# Minibinder variants against ribosomal protein bL9

The target was large ribosomal subunit protein bL9 from Bacillota.

Target sequence: MKVILLQDVKGQGKKGDVVNVSDGYARNFLFPKNLAVEATGGNMKTLEQQNKAREQKQQEELQKSKELAAKIEKLTVELKAKAGEGGRLFGSVTSKDISELVNKKHGIKLDKKKIVLPDPIRELGVKYLEVKIQPGVVAKLKVHVMEE

Starting binder sequence: SPSVNREAERILRAEIEKLRDEEGVEGPPLEMLENIAERARNNELTLDELIADAEDVLGVIQHQAPDLDPEAKRNLERAARRILRRLRRLRRQ

Folding the sequences together gives this model.
């Protein structure tokens, strides 16, 4: 008998697998414990629909991340800061400062943890920062620190 | 038949009780035997179906229980074979 596993079953397979088992094993162990259902045409179609919905959701999230990356790469985050001799800032610009400004000025909610800034910015000028939106989707953010 | 299924249940439960008294006997084969006995009690299976399900218990012990202690495996095999012998005798009348 073919069955669809509803959970991982040691020695048989993982959740969602279609496996061939003896009728007695299915009827006296798998079905009473809700570990599997019979692989009927209807149950197979339900499994296929669930898998397709999951894949569509993942593809939508990937597409949204790519669109966000494209929006970020078109930005210039402009900050004004007090600087001294040689263009050195009296303070520093952190990923928190950048995240807050992107949200405030451009309406993009960007988690500061996704901004790759190992050391705060301490000089005037233009820097390009990496933003890790999700695994496999990275954007470059242009930050321009200007005097006053 | 109800009287046949009642005798089949008695055969199954006698062996299940012996197995429960033995430590380390657990897992799918014992659970299968318990469900077969319950279905016999409820008149859900013919004697031929009970025998077929009991044969499947033996198959699970032999092929799908790699983590069983060797003594527990032997006890389960003996119990399943005794159940099958008695059910087949019952089928002959």
């Amino acid at each position: 008998m073919k069955v669809i596993l509803l959970q991982d079953v040691k020695g048989q397979g993982k959740k969602g697998d279609v496996v061939n088992v003896s009728d007695g094993y299915a009827r006296n162990f798998l079905f009473p414990k809700n570990l599997a259902v019979e692989a009927t045409g209807g149950n197979m179609k339900t499994l296929e629909q669930q898998n397709k919905a999951r894949e569509q959701k993942q593809q939508e999230e990937l597409q949204k991340s790519k669109e966000l990356a494209a929006k970020i790469e078109k930005l210039t985050v402009e900050l004004k800061a007090k600087a001294g001799e040689g263009g050195r800032l009296f303070g520093s610009v952190t990923s928190k400062d950048i995240s807050e400004l992107v949200n405030k000025k451009h309406g993009i909610k960007l988690d500061k943890k996704k901004i790759v800034l190992p050391d705060p910015i301490r000089e005037l000028g233009v820097k390009y920062l990496e933003v890790k939106i999700q695994p496999g989707v990275v954007a470059k953010l242009k930050v321009h620190v200007m005097e006053e | 038949s109800p009287s046949v299924n009642r005798e089949a249940e008695r055969i199954l439960r006698a062996e299940i009780e012996k197995l429960r008294d033995e430590e380390g006997v657990e897992g799918p084969p014992l659970e299968m035997l318990e469900n077969i006995a319950e279905r016999a009690r409820n008149n859900e299976l013919t004697l031929d179906e009970l025998i077929a399900d009991a044969e499947d218990v033996l198959g699970v012990i032999q092929h799908q229980a790699p983590d069983l202690d060797p003594e527990a495996k032997r006890n389960l095999e003996r119990a399943a074979r005794r159940i099958l012998r008695r059910l087949r005798r019952l089928r002959r009348q």

All structures and binding effects described here were predicted by computation, and none was measured.

## Helix 2 and the target's N28–K33 segment

The first variant combined E31Y and I36M in binder helix 2. E31 had touched target F29 and formed a salt bridge with target K33, while I36 lay against target N28. The variant was a better predicted binder and became the parent sequence. Y31 lost the salt bridge but still touched F29 and K33, and M36 stayed against N28. An aromatic ring may suit the phenylalanine and the lysine's hydrocarbon stem, although either mutation could have supplied the gain.

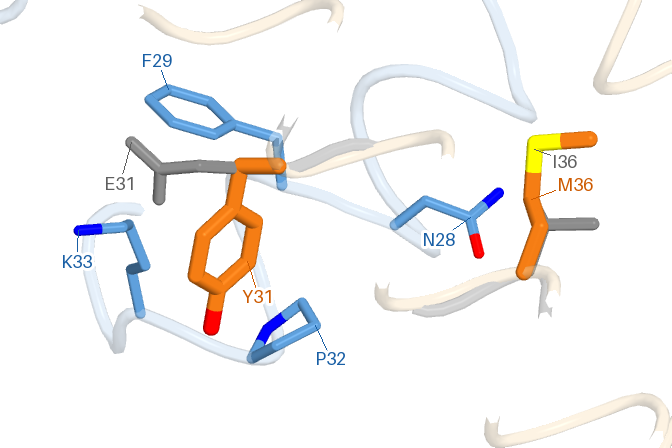
E31Y and I36M near target N28, F29 and K33, with old side chains gray, new ones orange and target residues blue. The close-ups each come from a single predicted structure, whose polar contacts are dashed; only those that persist from model to model count as bonds in the text.

Y31R, N35D and R39K came next. Binder Y31 had rested on target F29 and K33, N35 on target N28, and R39 near the like-charged target R27. This variant ranked far worse and could not be placed reliably on the target. One possible cause was repulsion between R31 and K33.

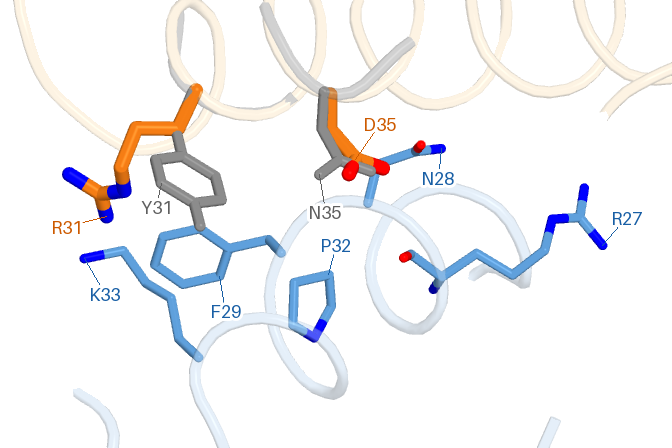
N35D and Y31R overlaid on the parent's pose, near target N28, F29 and K33.

P28F and N35S replaced binder residues touching target F29 and N28, respectively. The modelled interaction became much weaker. F28 reached target Y25 as well as F29, and S35 hydrogen-bonded to N28. Other contacts appeared nearby, but binder M32 lost target G24. The added contacts did not explain the decline, though they may have come at the cost of the fit around M32.

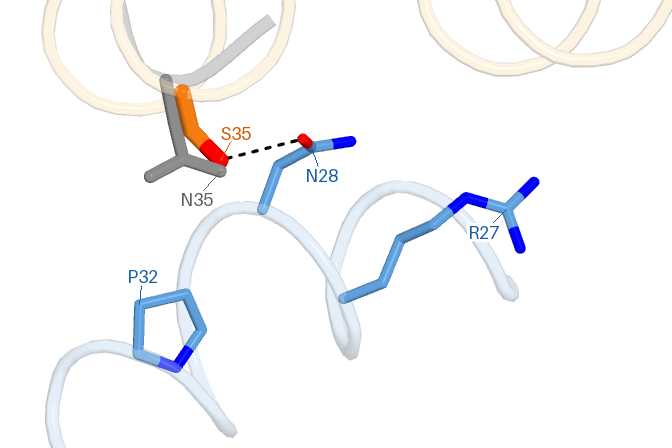
N35S beside target R27, N28 and P32.

M32Q altered the methionine lying across target G24, Y25 and N28, and R39L removed the charge near target R27. Together they were predicted to weaken binding greatly, and no dependable binding mode emerged. Glutamine may have been too polar for the methionine's niche.

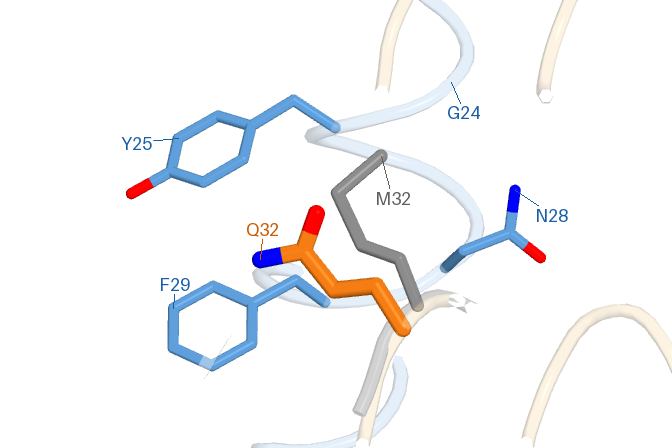
M32Q overlaid on the parent's pose, near target G24, Y25 and N28.

Y31R was then paired with M36L, changing contacts with target F29 and K33 and with N28, respectively. The result was a much poorer predicted binder of uncertain placement. Both variants containing R31 had now lost ground, consistent with a cost for replacing the ring with a positive charge, though neither isolated it.

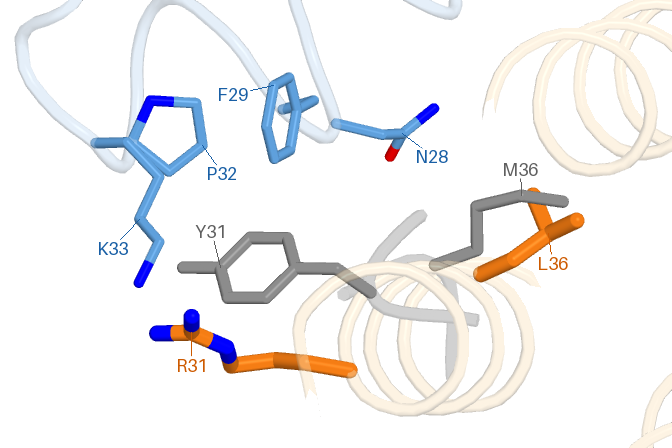
Y31R and M36L near target N28, F29 and K33.

M32S, N35E and D53Q changed residues that converged on target N28. D53, in binder helix 3, had hydrogen-bonded to it and formed a salt bridge with target R27. The variant ranked far worse, with no trustworthy complex. Serine probably left much of the methionine's space empty, and losing the salt bridge may have added to the cost.

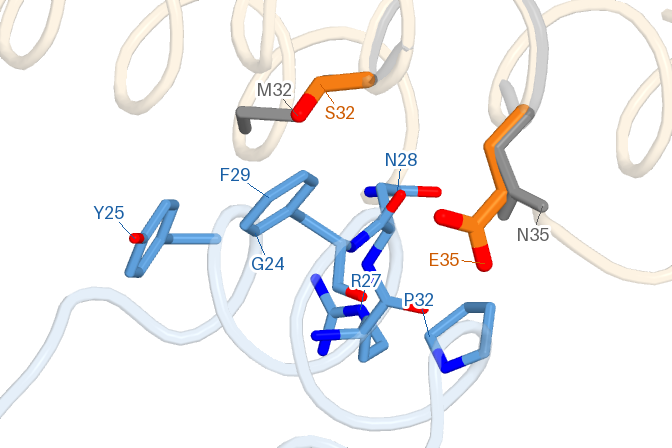
M32S and N35E overlaid on the parent's pose, near target G24, Y25 and N28.

## Helix 3 and neighboring positions

V60T and D67W both lay in binder helix 3, where V60 had touched target Y25 and D67 had formed a salt bridge with target K10. The pair was predicted to strengthen binding and was carried forward. T60 kept the Y25 contact, W67 lay against K10 and G11, and binder H63 now touched G11 and hydrogen-bonded to its backbone. The broad indole may have covered this target loop better than aspartate, but its share of the gain was not isolated.

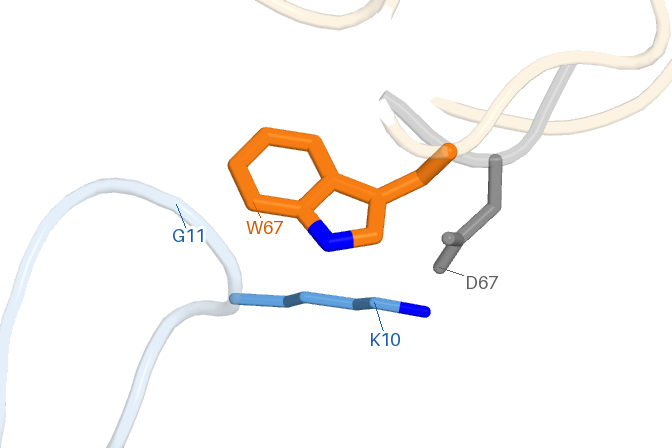
D67W beside target K10 and G11.

P28I, M32L and M36N changed the helix 2 residues facing target F29, the G24/Y25/N28 patch and N28, respectively. The modelled interaction was far weaker, and its geometry was unresolved. Leucine preserved hydrophobicity at position 32, so its branched shape or the accompanying mutations may have been responsible.

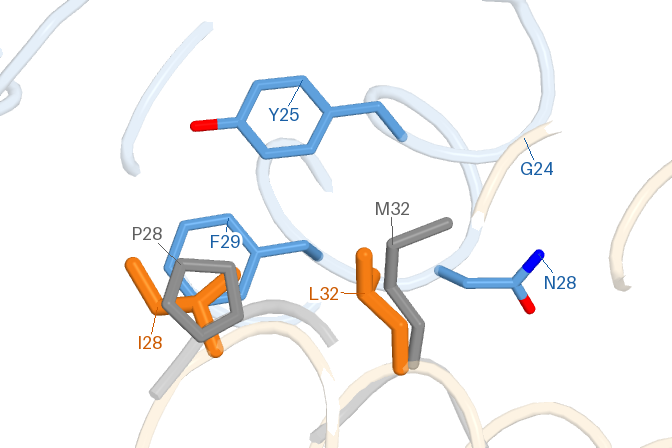
M32L and P28I overlaid on the parent's pose, near target Y25, N28 and F29.

The next variant carried L45A, D53W and H63D. Binder L45, in a loop, had made no persistent target contact, D53 had bonded to target R27 and N28, and H63 to target G11. It ranked better and became the parent sequence. W53 spread over G24, R27 and N28, while binder R39 gained a hydrogen bond to the R27 backbone and lost its like-charge approach. Neither A45 nor D63 consistently touched the target. W53 was thus the likeliest contributor, perhaps because glycine leaves room for a large ring, but it was not tested alone.

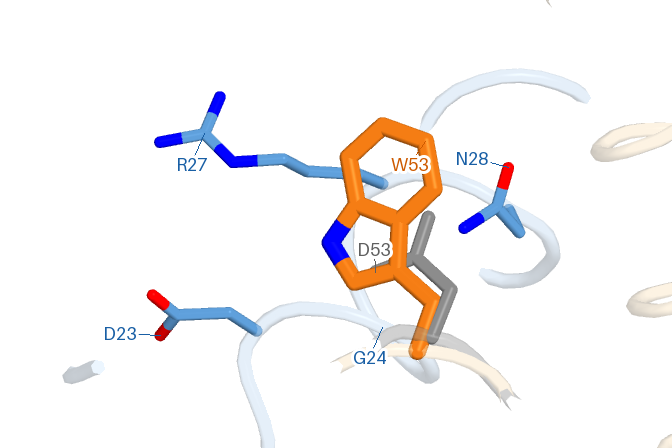
D53W beside target G24, R27 and N28.

## Contacts along the target's G24–K33 helix

Y31S, N35E and D56E were introduced together. Binder Y31 had touched target N28, F29 and K33, and N35 had touched N28. D56, in helix 3, had lain against target S22 and G24 and hydrogen-bonded to the G24 backbone. Predicted binding weakened sharply, leaving no reliable placement. Serine lacked the ring's surface, and glutamate may have been too long for the backbone bond.

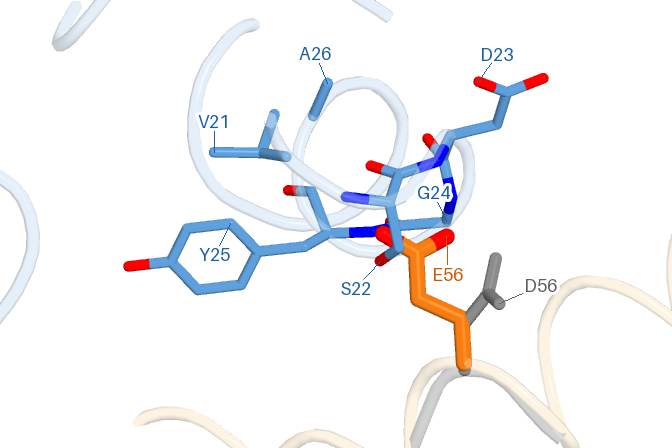
D56E overlaid on the parent's pose, near target S22 and G24.

Y31L, R39A and T60V changed the ring on target F29, the arginine hydrogen-bonded to target R27 and N28, and the contact with target Y25. This was a far poorer predicted binder, without a well-defined complex. Valine had served at position 60 in earlier parent sequences, making loss of the ring or the arginine the likelier cause.

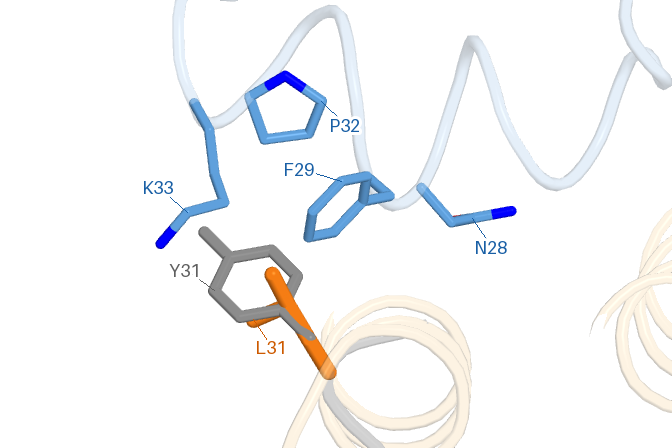
Y31L overlaid on the parent's pose, near target N28, F29 and K33.

Y31E and R39Y restored the starting glutamate where tyrosine had touched target F29 and K33, and replaced the arginine bonded to R27 and N28. The variant ranked much worse. The binder shifted, and neither new residue kept a stable target contact. E31 had contacted the target in the starting design, which suggested that R39Y contributed to the displacement.

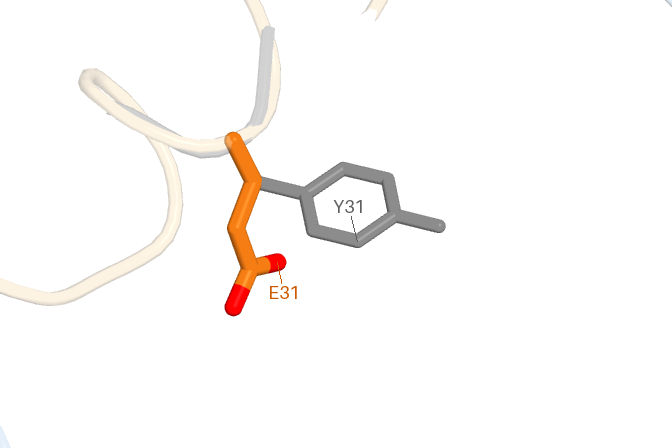
Y31E with the old binder overlaid on the new pose, where no target residue was close enough to draw.

N35D and D56P affected the binder's contacts with target N28 and with S22 and G24. The modelled interaction grew much weaker, and the binder's position was uncertain. Proline could not reproduce the aspartate's side-chain hydrogen bond and may also have distorted helix 3.

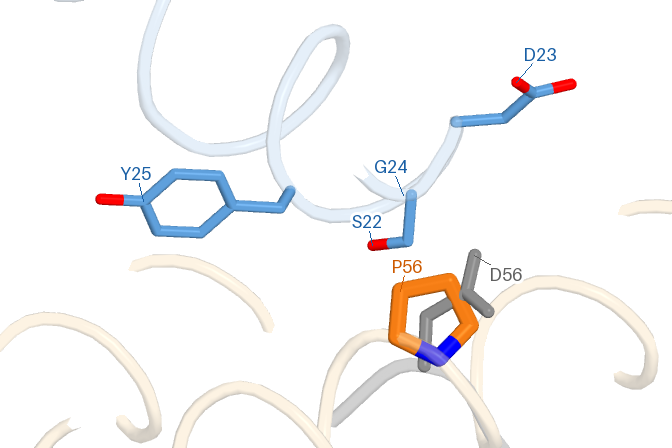
D56P overlaid on the parent's pose, near target S22 and G24.

M32R and T60S replaced binder residues that both touched target Y25, with M32 also meeting G24 and N28. They were predicted to weaken binding severely and gave no credible arrangement. Burying a charge at position 32 was probably costly, and serine lacked threonine's methyl group.

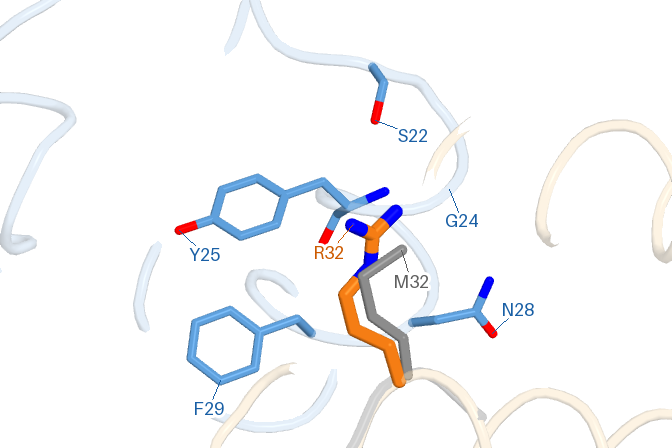
M32R overlaid on the parent's pose, near target G24, Y25 and N28.

D56A and W67D removed the carboxylate bonded to target G24 and the indole lying on target K10 and G11. The variant ranked far worse. A56 still touched G24 but lost the hydrogen bond and S22, while D67 regained the K10 salt bridge without touching G11. That ion pair evidently did not offset the combined losses.

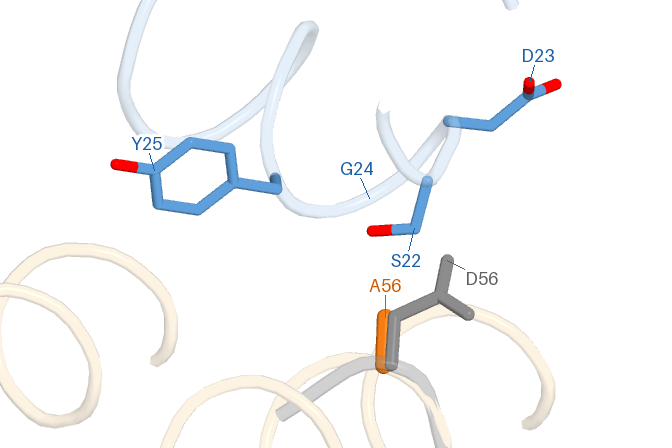
D56A beside target S22 and G24.

M32T and T60F shortened one binder side chain facing target Y25 and enlarged the other. A much poorer predicted binder resulted, with no settled binding mode. Threonine may have lacked the reach of methionine, while phenylalanine may have crowded Y25.

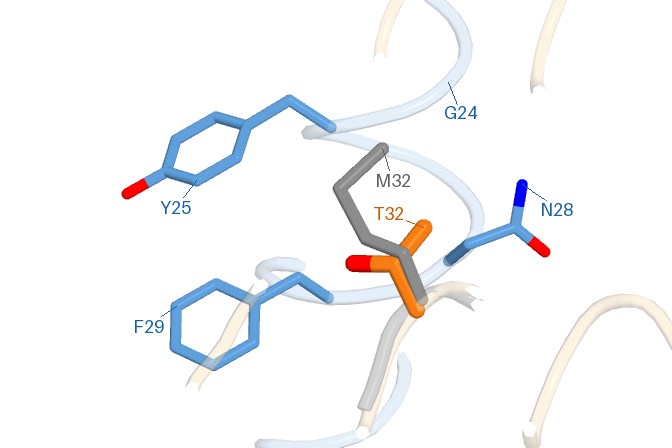
M32T overlaid on the parent's pose, near target G24, Y25 and N28.

M32P and D56E changed the residues approaching target G24 from helices 2 and 3. The modelled interaction was far weaker, and the complex could not be resolved. Proline probably disturbed helix 2 as well as removing the methionine's contacts, obscuring any effect of E56.

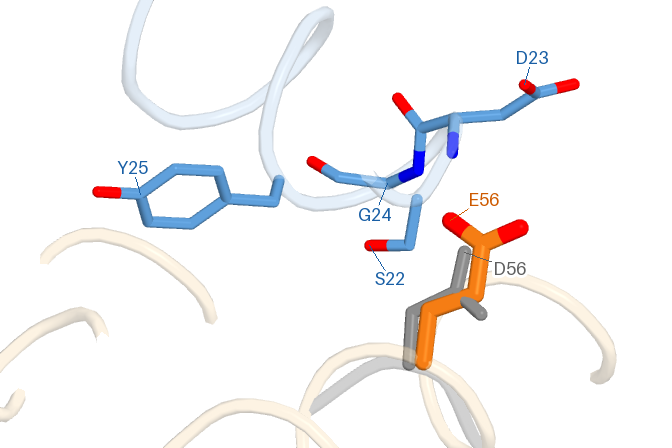
D56E overlaid on the parent's pose, near target S22, G24 and Y25.

M32R and R39Y replaced the methionine on target G24, Y25 and N28 and the arginine bonded to R27 and N28. This variant ranked much worse and lacked a reliable placement. Both mutations had appeared in other poorly ranked variants, so either could have been responsible.

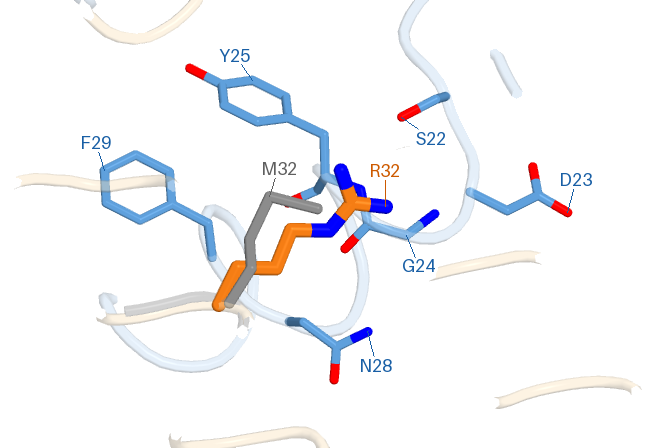
M32R overlaid on the parent's pose, near target G24, Y25 and N28.

## The interface as a whole

The best design carried E31Y, I36M, L45A, D53W, V60T, H63D and D67W. It ranked far better than the starting binder, and its interface was predicted with confidence.

Final binder sequence: SPSVNREAERILRAEIEKLRDEEGVEGPPLYMLENMAERARNNEATLDELIAWAEDVLGTIQDQAPWLDPEAKRNLERAARRILRRLRRLRRQ

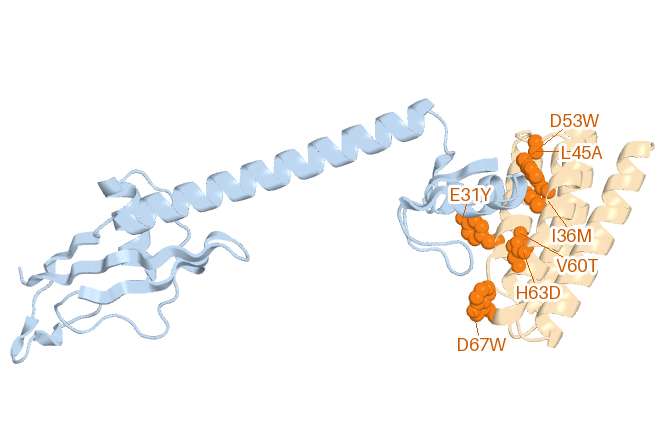
The final complex, with the target pale blue, the binder pale orange and side chains differing from the start as orange spheres.

The predictions favored covering the target's G24–K33 helix with broad side chains while keeping hydrogen bonds to its backbone. In binder helix 2, this meant methionine at 32 on target G24, Y25 and N28, tyrosine at 31 and proline at 28 on F29, asparagine at 35 and methionine at 36 beside N28, and arginine at 39 bonded to R27 and N28. In helix 3, it meant a short carboxylate at 56 for the G24 backbone, a compact branched residue at 60 for Y25, and tryptophans at 53 and 67 over G24/R27/N28 and K10/G11.

Every improved variant exchanged a salt bridge for an aromatic contact, whereas every variant that replaced M32, N35, R39 or D56, or removed Y31, ranked far worse. Because mutations always came in combination, these preferences remained inferences. The predictions argued for leaving those residues in place, and particularly against positive charge at 31 or 32, small or polar residues at 32, and proline at 32 or 56.